The surface this nanobody covers lies on the helices of an HPt domain-containing protein from an unclassified Pseudomonas. It is largely polar, with acidic side chains, arginines and glutamines surrounding a few small hydrophobic patches. Every structure and outcome described here is a computed prediction, and none comes from a binding measurement.

The target sequence, which may be one domain of the protein, is: MDALLLPVALREVFISTLRADIQRIEIALDTGNTLHAAQCFHSVAGALGVVNALPLARACVELENQLREQRPGSGLELQARQLAQRLTLFLDQLEQ

The starting nanobody is: QVQLQESGGGLVQAGGSLRLSCAASGGTSSIGQMGWFRQAPGKEREFVAASYWNIDSTYYADSVRGRFTISRDNAKNTVYLEMNSLKPEDTAVYYCAAIRLASPRITKPENAKFWGQGTQVTVSS

Predicted starting complex, target first:
Amino acid sequence: MDALLLPVALREVFISTLRADIQRIEIALDTGNTLHAAQCFHSVAGALGVVNALPLARACVELENQLREQRPGSGLELQARQLAQRLTLFLDQLEQ
Amino acid sequence: QVQLQESGGGLVQAGGSLRLSCAASGGTSSIGQMGWFRQAPGKEREFVAASYWNIDSTYYADSVRGRFTISRDNAKNTVYLEMNSLKPEDTAVYYCAAIRLASPRITKPENAKFWGQGTQVTVSS
Repeated sequence: MDALLLPVALREVFISTLRADIQRIEIALDTGNTLHAAQCFHSVAGALGVVNALPLARACVELENQLREQRPGSGLELQARQLAQRLTLFLDQLEQ
Repeated sequence: QVQLQESGGGLVQAGGSLRLSCAASGGTSSIGQMGWFRQAPGKEREFVAASYWNIDSTYYADSVRGRFTISRDNAKNTVYLEMNSLKPEDTAVYYCAAIRLASPRITKPENAKFWGQGTQVTVSS
């Protein structure tokens, strides 16, 4: 399940792509656009599935579903920022 | 835009302790990590310690590990740096810094998005 098994060029693209998605999540949360945040978590889950990061991928799918089903302001913003921070930590550890 | 204000600097004898504070205001939901850098006269600004903002994870420069402790109070939008067993080599201007959620670890000055004005710490021998 270690993304370190990717060729170096693919690993760099994987990291940069996910950092961009996390940035989009941050912006969507800042502007109250929970559906866009859900779309970004969907994309992140797909990428995580490709590298077999399955616990994180499942968490992203679950949060995506909650964001699509819940009203804005239901407390999911904090959960989304926490999951995005777990993703950032995951990426930071890959770059070490 | 996030604004950062340091406090708690001063003069202390070697072996002593100080606690620095950094209060954040303006757009604080944009913070992903917060931490400290320092700059001694004639030297480049160097990383000291940082904390992830939304999860309980921290990291330190090797030169301060075991002597300095970073902590955060999210309710006050504040990070603290407890500096123990201070050495003359710790003398520097200490800067608070922050980065956004997606940014890499703030171990290099170029990764930091927001900066405070700095607070002087002087450790006399």

Residues are numbered sequentially along each chain, without an antibody numbering scheme. At the start, the binder's CDR1 loop meets target Arg81 and Gln85 through its backbone, CDR2 lies along the target helix from Arg81 to Asp92, and CDR3 reaches from that helix across to target Arg19, Glu26 and Asp30. Each mutant is made from the running best and compared with it.

## Positions 101 and 113

What happens when the binder takes Leu101→Ile and Lys113→Arg together in CDR3? The modelled interface improves, and both replacements are carried forward.

Leu101 rests against target Glu26 and Ala84, with a backbone hydrogen bond to Thr88. Ile101 keeps these, reaches Arg81 and Gln85, and adds a backbone bond to Glu26. Binder Ala102 switches its backbone bond from target Arg19 to Glu26, while binder Trp53 and Asn54 lose theirs to Gln85. Position 113 has no steady target contact either way, so isoleucine is the likelier contributor, though this mutant does not isolate it.

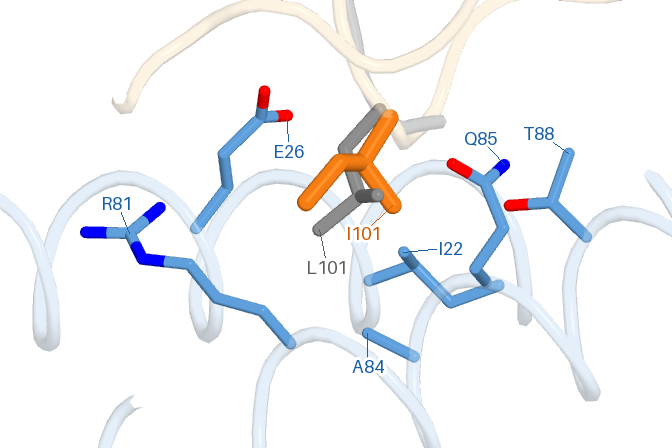
Leu101→Ile, with the old side chain in gray, the new one in orange, and target residues including Glu26, Arg81, Ala84 and Thr88 in blue. These views use one predicted model apiece and draw its polar contacts as dashes; the discussion ignores those that don't recur across predictions.

## Position 55

Does removing one carbon in CDR2, through Ile55→Val, matter? It does: the mutant ranks higher and becomes the running best.

Both side chains lie against target Gln85, Arg86 and Leu89, and binder Asn54 loses a hydrogen bond to Gln85. These contacts do not explain the gain.

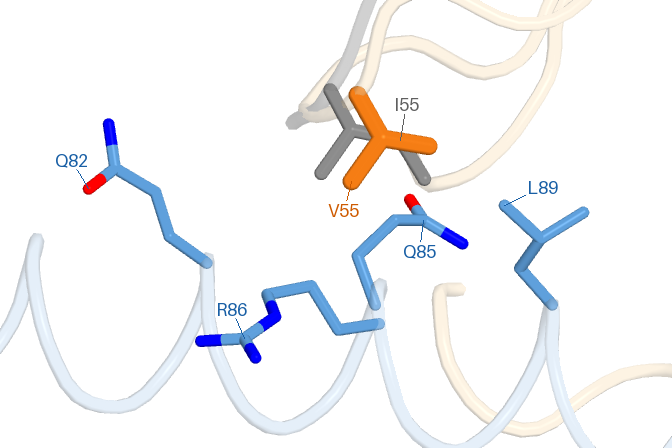
Ile55→Val beside target Gln82, Gln85, Arg86 and Leu89.

## Positions 52 and 101

How does the binder fare with Tyr52→Arg in CDR2 and the reversal Ile101→Leu? The modelled interaction gets much weaker, and the running best stands.

Tyr52 covers target Gln85 and Leu89 and hydrogen-bonds to Asp92. Arginine instead meets Thr88 and forms a salt bridge with Asp92, but sits near the like charge of target Arg19. The pose shifts, and Leu101 retains only Glu26. Either replacement may be responsible.

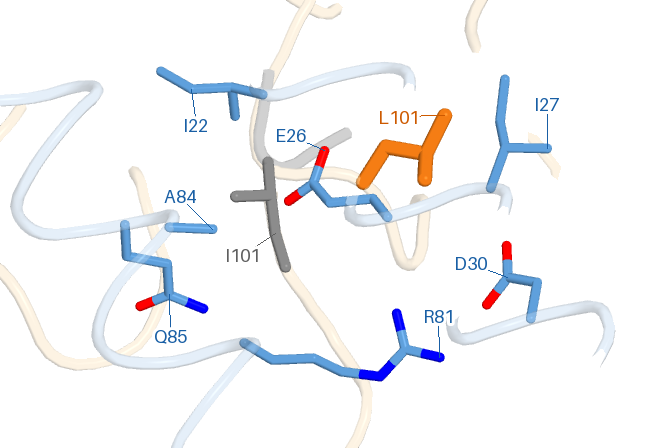
Ile101→Leu among target residues including Glu26, Asp30, Arg81 and Ala84.

## Tyrosine at 105

Can an aromatic ring stand in for a charge in CDR3, as in Arg105→Tyr? This mutant ranks far lower and is dropped.

In the running best, Arg105 lies against target Asp92 and hydrogen-bonds to Gln96. Tyrosine stays on Asp92 and adds a backbone bond there, but loses Gln96. That link, or a positive charge beside the aspartate, may be what is missed.

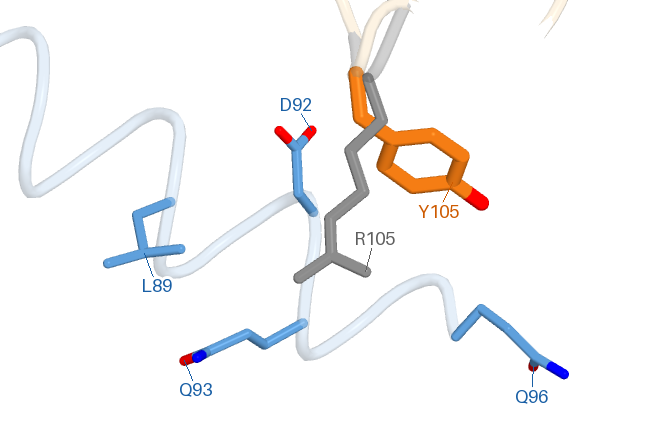
Arg105→Tyr near target Leu89, Asp92, Gln93 and Gln96.

## Positions 104 and 105

What about Arg105→Lys, accompanied by Pro104→Glu? The modelled interface deteriorates sharply, so neither is kept.

Pro104 ordinarily touches target Arg19, while Arg105 reaches Asp92 and Gln96. The mutant cannot be placed reliably, leaving no new contacts to read. Losing proline may loosen the loop, or lysine may be a poor substitute for arginine's broad hydrogen-bonding tip.

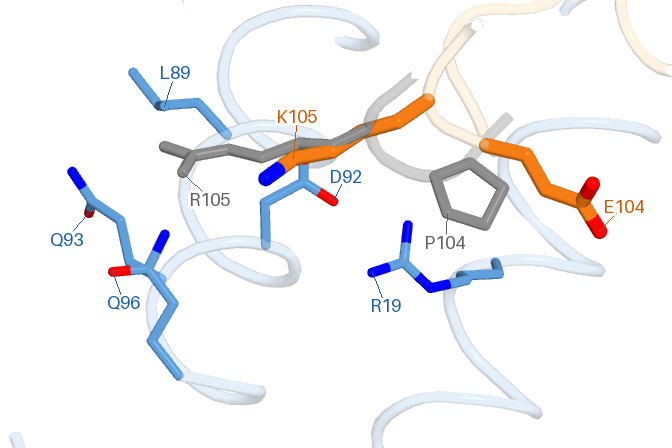
Pro104→Glu and Arg105→Lys with target Arg19, Leu89, Asp92, Gln93 and Gln96.

## Histidine at 52

Does a smaller ring serve, with Tyr52→His? The modelled interaction becomes far weaker, and tyrosine stays.

Histidine preserves the hydrogen bond to target Asp92 but gives up contact with Gln85 and Leu89. This suggests that the bond alone is insufficient, and that the surface buried by tyrosine's ring matters too.

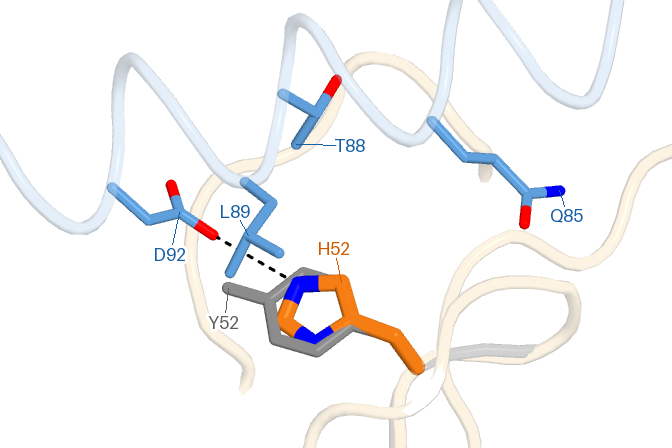
Tyr52→His facing target Gln85, Thr88, Leu89 and Asp92.

## Position 102

What does extra hydrophobic bulk in CDR3 do, in Ala102→Leu? It ranks far below the running best, which keeps alanine.

Ala102 nestles against target Ile22 and Gln23, its backbone bonded to Glu26. With leucine, no dependable binding arrangement emerges. A plausible reading is that the loop runs too close to the helix to admit a larger side chain.

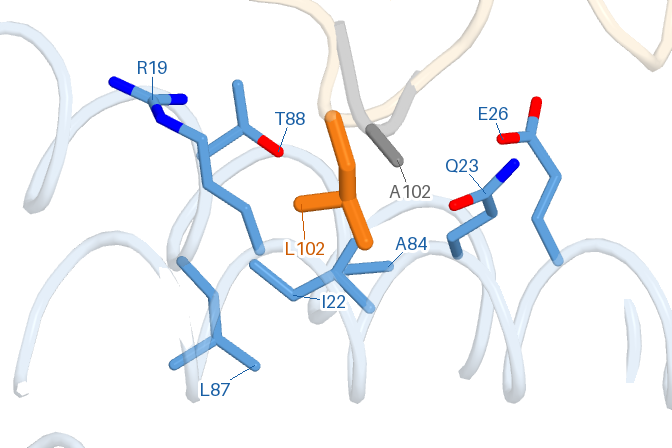
Ala102→Leu laid onto the earlier design's pose, among target residues including Arg19, Ile22, Gln23 and Glu26.

## Glutamate at 105

What follows from the charge reversal Arg105→Glu? The modelled interface deteriorates severely, and the replacement is discarded.

Where arginine engages target Asp92 and Gln96, glutamate leaves the binder's placement uncertain. Repulsion from Asp92 could contribute, but neutral tyrosine also does badly here, so the loss of arginine itself probably matters.

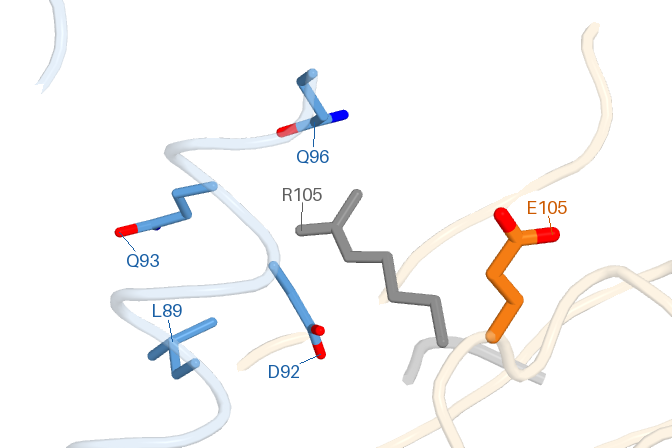
Arg105→Glu laid onto the earlier design's pose, near target Leu89, Asp92, Gln93 and Gln96.

## Positions 32 and 57

How are Gly32→Ser in CDR1 and Ser57→Val in CDR2 received? Together they rank much lower, and neither goes forward.

In the running best, Gly32 only grazes target Gln85, and Ser57 sits against Leu89. The mutant has no trustworthy predicted pose. Valine might seem a natural partner for leucine, but its effect cannot be separated from that of losing glycine.

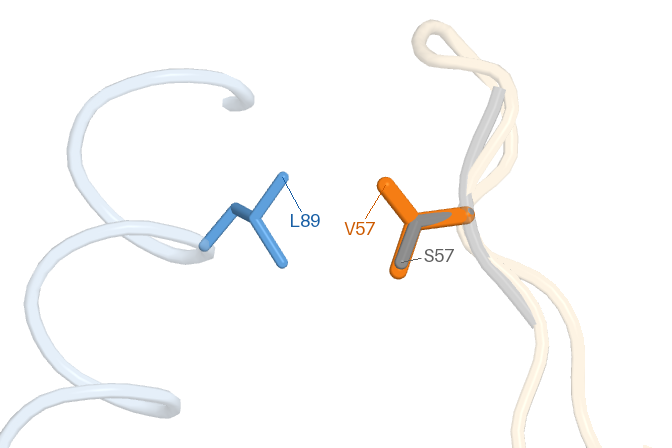
Ser57→Val laid onto the earlier design's pose, beside target Leu89.

## Lysine at 32

What does Gly32→Lys do on its own? It makes the modelled interaction much weaker, so glycine remains.

Glycine's faint contact with target Gln85 gives way to a complex whose geometry is uncertain. A long side chain may simply not fit, or the loop may need backbone angles that glycine adopts most easily.

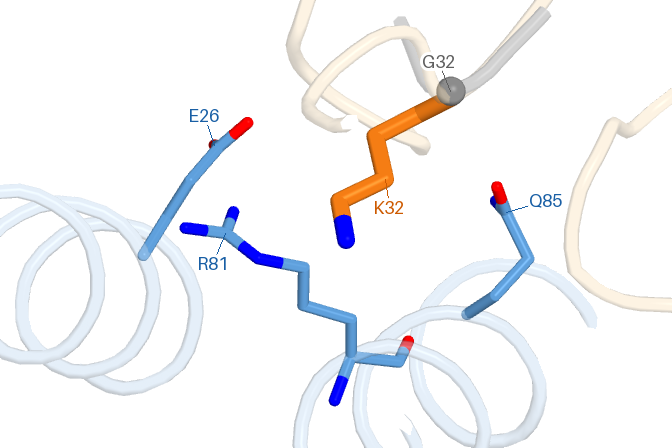
Gly32→Lys laid onto the earlier design's pose, with target Glu26, Arg81 and Gln85.

## Position 54

How does a hydrophobic replacement in CDR2, Asn54→Leu, fare among polar target residues? The modelled interaction gets stronger, and Leu54 joins the running best.

Just before this change, Asn54 touches target Gln82 and Gln85. Leucine also reaches Arg81, and the backbone bonds from binder positions 53 and 54 to Gln85 return. Arginine and glutamine carry their polar tips on hydrocarbon stems, which probably offer leucine a suitable resting place.

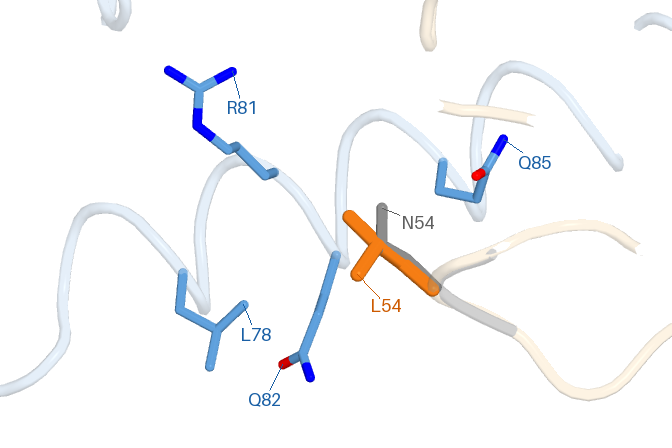
Asn54→Leu alongside target Leu78, Arg81, Gln82 and Gln85.

## Threonine at 101

Is a similarly branched side chain equivalent, as in Ile101→Thr? No, the modelled interface deteriorates greatly, and isoleucine is retained.

Threonine still touches target Glu26 but loses Arg81, Ala84 and Gln85, along with the backbone bonds to Glu26 and Thr88. Binder Tyr52 also comes away from Gln85. Branching alone seems insufficient without the nonpolar bulk to span the helices.

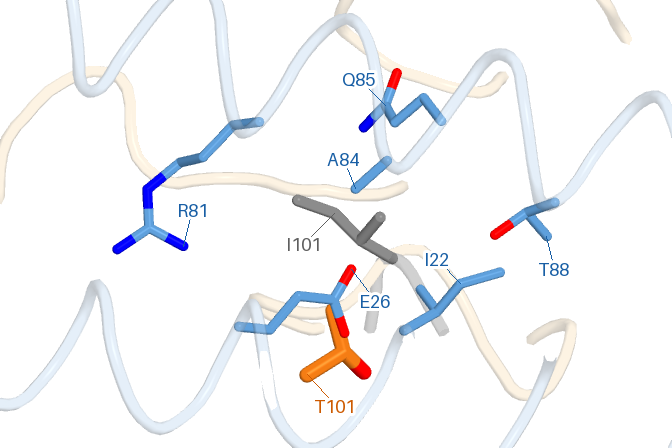
Ile101→Thr amid target Ile22, Glu26, Arg81, Ala84, Gln85 and Thr88.

## Arginine at 52, glutamine at 101

Where does Tyr52→Arg land when paired with Ile101→Gln? It ranks far lower, leaving the running best unchanged.

Arg52 again trades tyrosine's contacts for target Thr88 and a salt bridge with Asp92. Gln101 merely brushes Glu26, where isoleucine engages both helices. Despite some new contacts elsewhere, binder Arg100 loses its salt bridge with Glu26 and binder Ser29 its backbone bond to Arg81. The blame cannot be divided between the replacements.

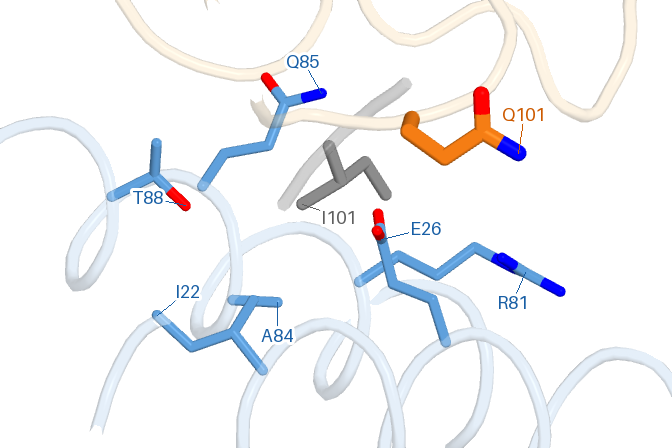
Ile101→Gln with target Ile22, Glu26, Arg81, Ala84, Gln85 and Thr88.

## Isoleucine at 104

What if proline yields to another nonpolar residue, through Pro104→Ile? The modelled interaction gets far weaker, and proline is kept.

Pro104 leans on target Arg19, whereas isoleucine only skims Gln23 in a shifted pose. Some contacts form elsewhere, but binder Tyr52 leaves Gln85 and Leu89, and binder Ser29 loses Arg81. Proline's rigid ring may therefore help position the whole binder.

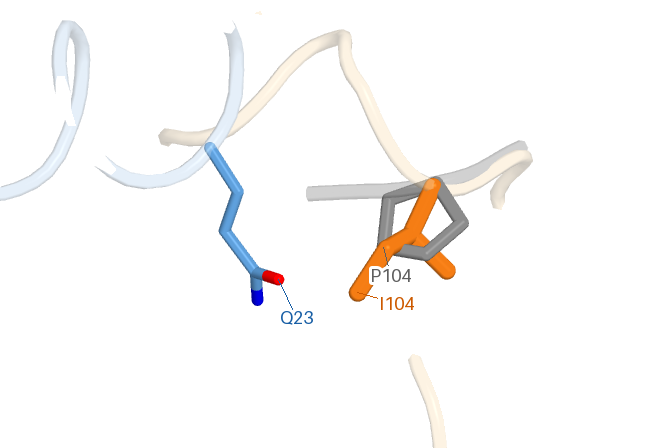
Pro104→Ile near target Gln23, with the old binder laid onto the new pose.

## Positions 29 and 54

What comes of Ser29→Ala in CDR1 together with Leu54→Tyr? The ranking is about the same, and the pair is not adopted.

Ala29 keeps the bond to target Arg81, as expected for a backbone contact. Tyr54 preserves leucine's contacts and adds target Leu78. Both positions appear to allow some variation, although opposing effects could be cancelling.

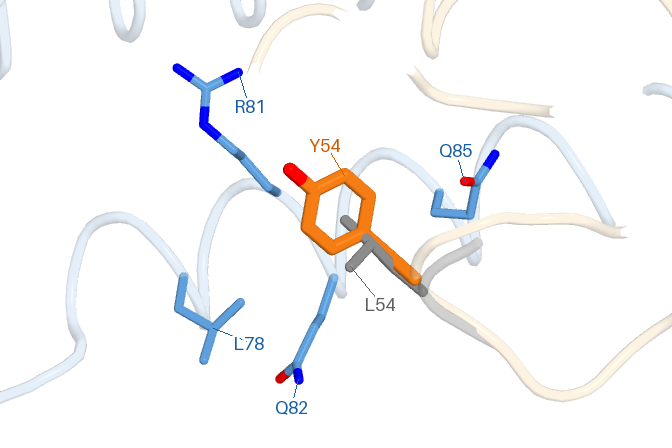
Leu54→Tyr beside target Leu78, Arg81, Gln82 and Gln85.

## Position 103

Does removing a hydroxyl from CDR3, by Ser103→Ala, make a difference? The modelled interaction is essentially unchanged, and the running best keeps serine.

Ser103 makes only glancing contact with target Arg19, Thr88 and Asp92. Alanine still grazes Arg19 and Thr88, while binder Pro104 loses its contact with Arg19. The hydroxyl seems dispensable, and the neighbouring proline may matter more for shape than for that contact.

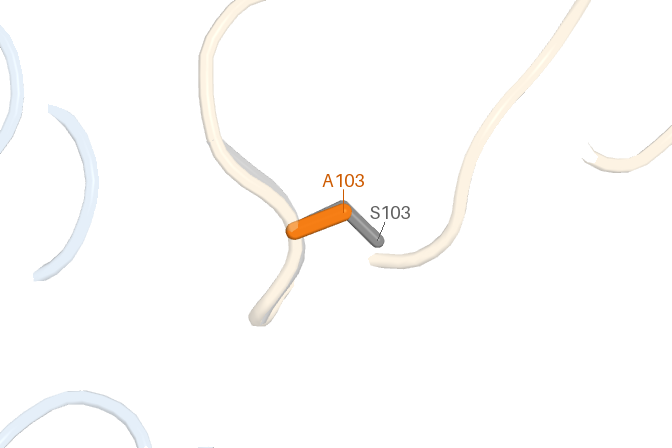
Ser103→Ala, with no target residue close enough to be drawn.

## Aspartate at 32

How does a short acidic side chain do, in Gly32→Asp? The mutant ranks much lower and is set aside.

Glycine lightly touches target Gln85, but with aspartate the binder has no reliable placement. Since lysine does likewise, space or backbone conformation is a likelier explanation than the sign of the charge.

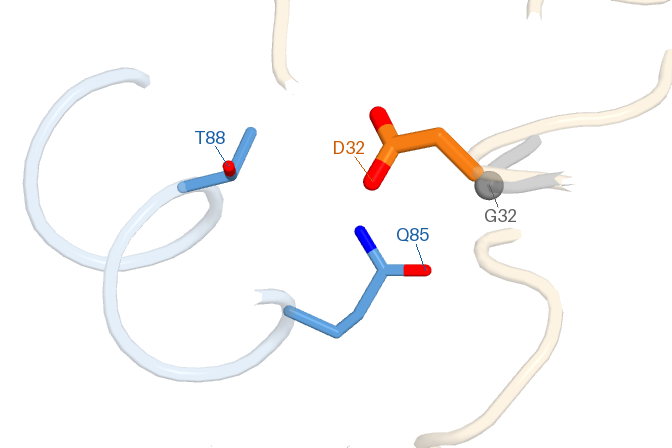
Gly32→Asp laid onto the earlier design's pose, near target Gln85 and Thr88.

## What the predictions favor

The overall best carries Asn54→Leu, Ile55→Val, Leu101→Ile and Lys113→Arg. It ranks far higher than the start, and its interface is predicted with confidence.

Its sequence is: QVQLQESGGGLVQAGGSLRLSCAASGGTSSIGQMGWFRQAPGKEREFVAASYWLVDSTYYADSVRGRFTISRDNAKNTVYLEMNSLKPEDTAVYYCAAIRIASPRITKPENARFWGQGTQVTVSS

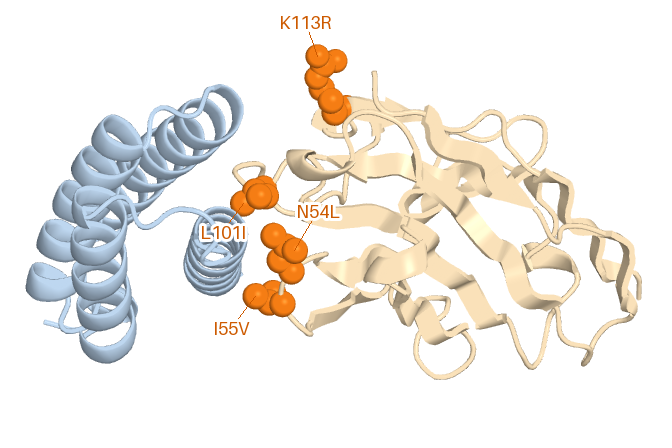
The whole final complex, with the target in pale blue, the binder in pale orange, and side chains that differ from the start as orange spheres.

So what does this target want from a binder? The predictions favor well-fitted nonpolar side chains around target Gln85: isoleucine at binder position 101 spanning the helices, leucine or possibly tyrosine at 54, and valine at 55. At binder position 52 they favor tyrosine, which combines contact along Gln85 and Leu89 with a hydrogen bond to Asp92.

Around this centre, binder Arg105 meets target Asp92 and Gln96, and binder Arg100, which is never varied, forms salt bridges with Glu26 and Asp30. Backbone hydrogen bonds from binder positions 29, 53, 54, 101 and 102 hold the loops close, which may explain the preference for Gly32, a small Ala102 and a rigid Pro104.

The predictions argue against charged side chains at binder position 32, bulk at 102, a smaller ring at 52, polar residues at 101, and giving up Pro104 or Arg105. They favor preserving close fit and backbone bonds over gaining a salt bridge at their expense.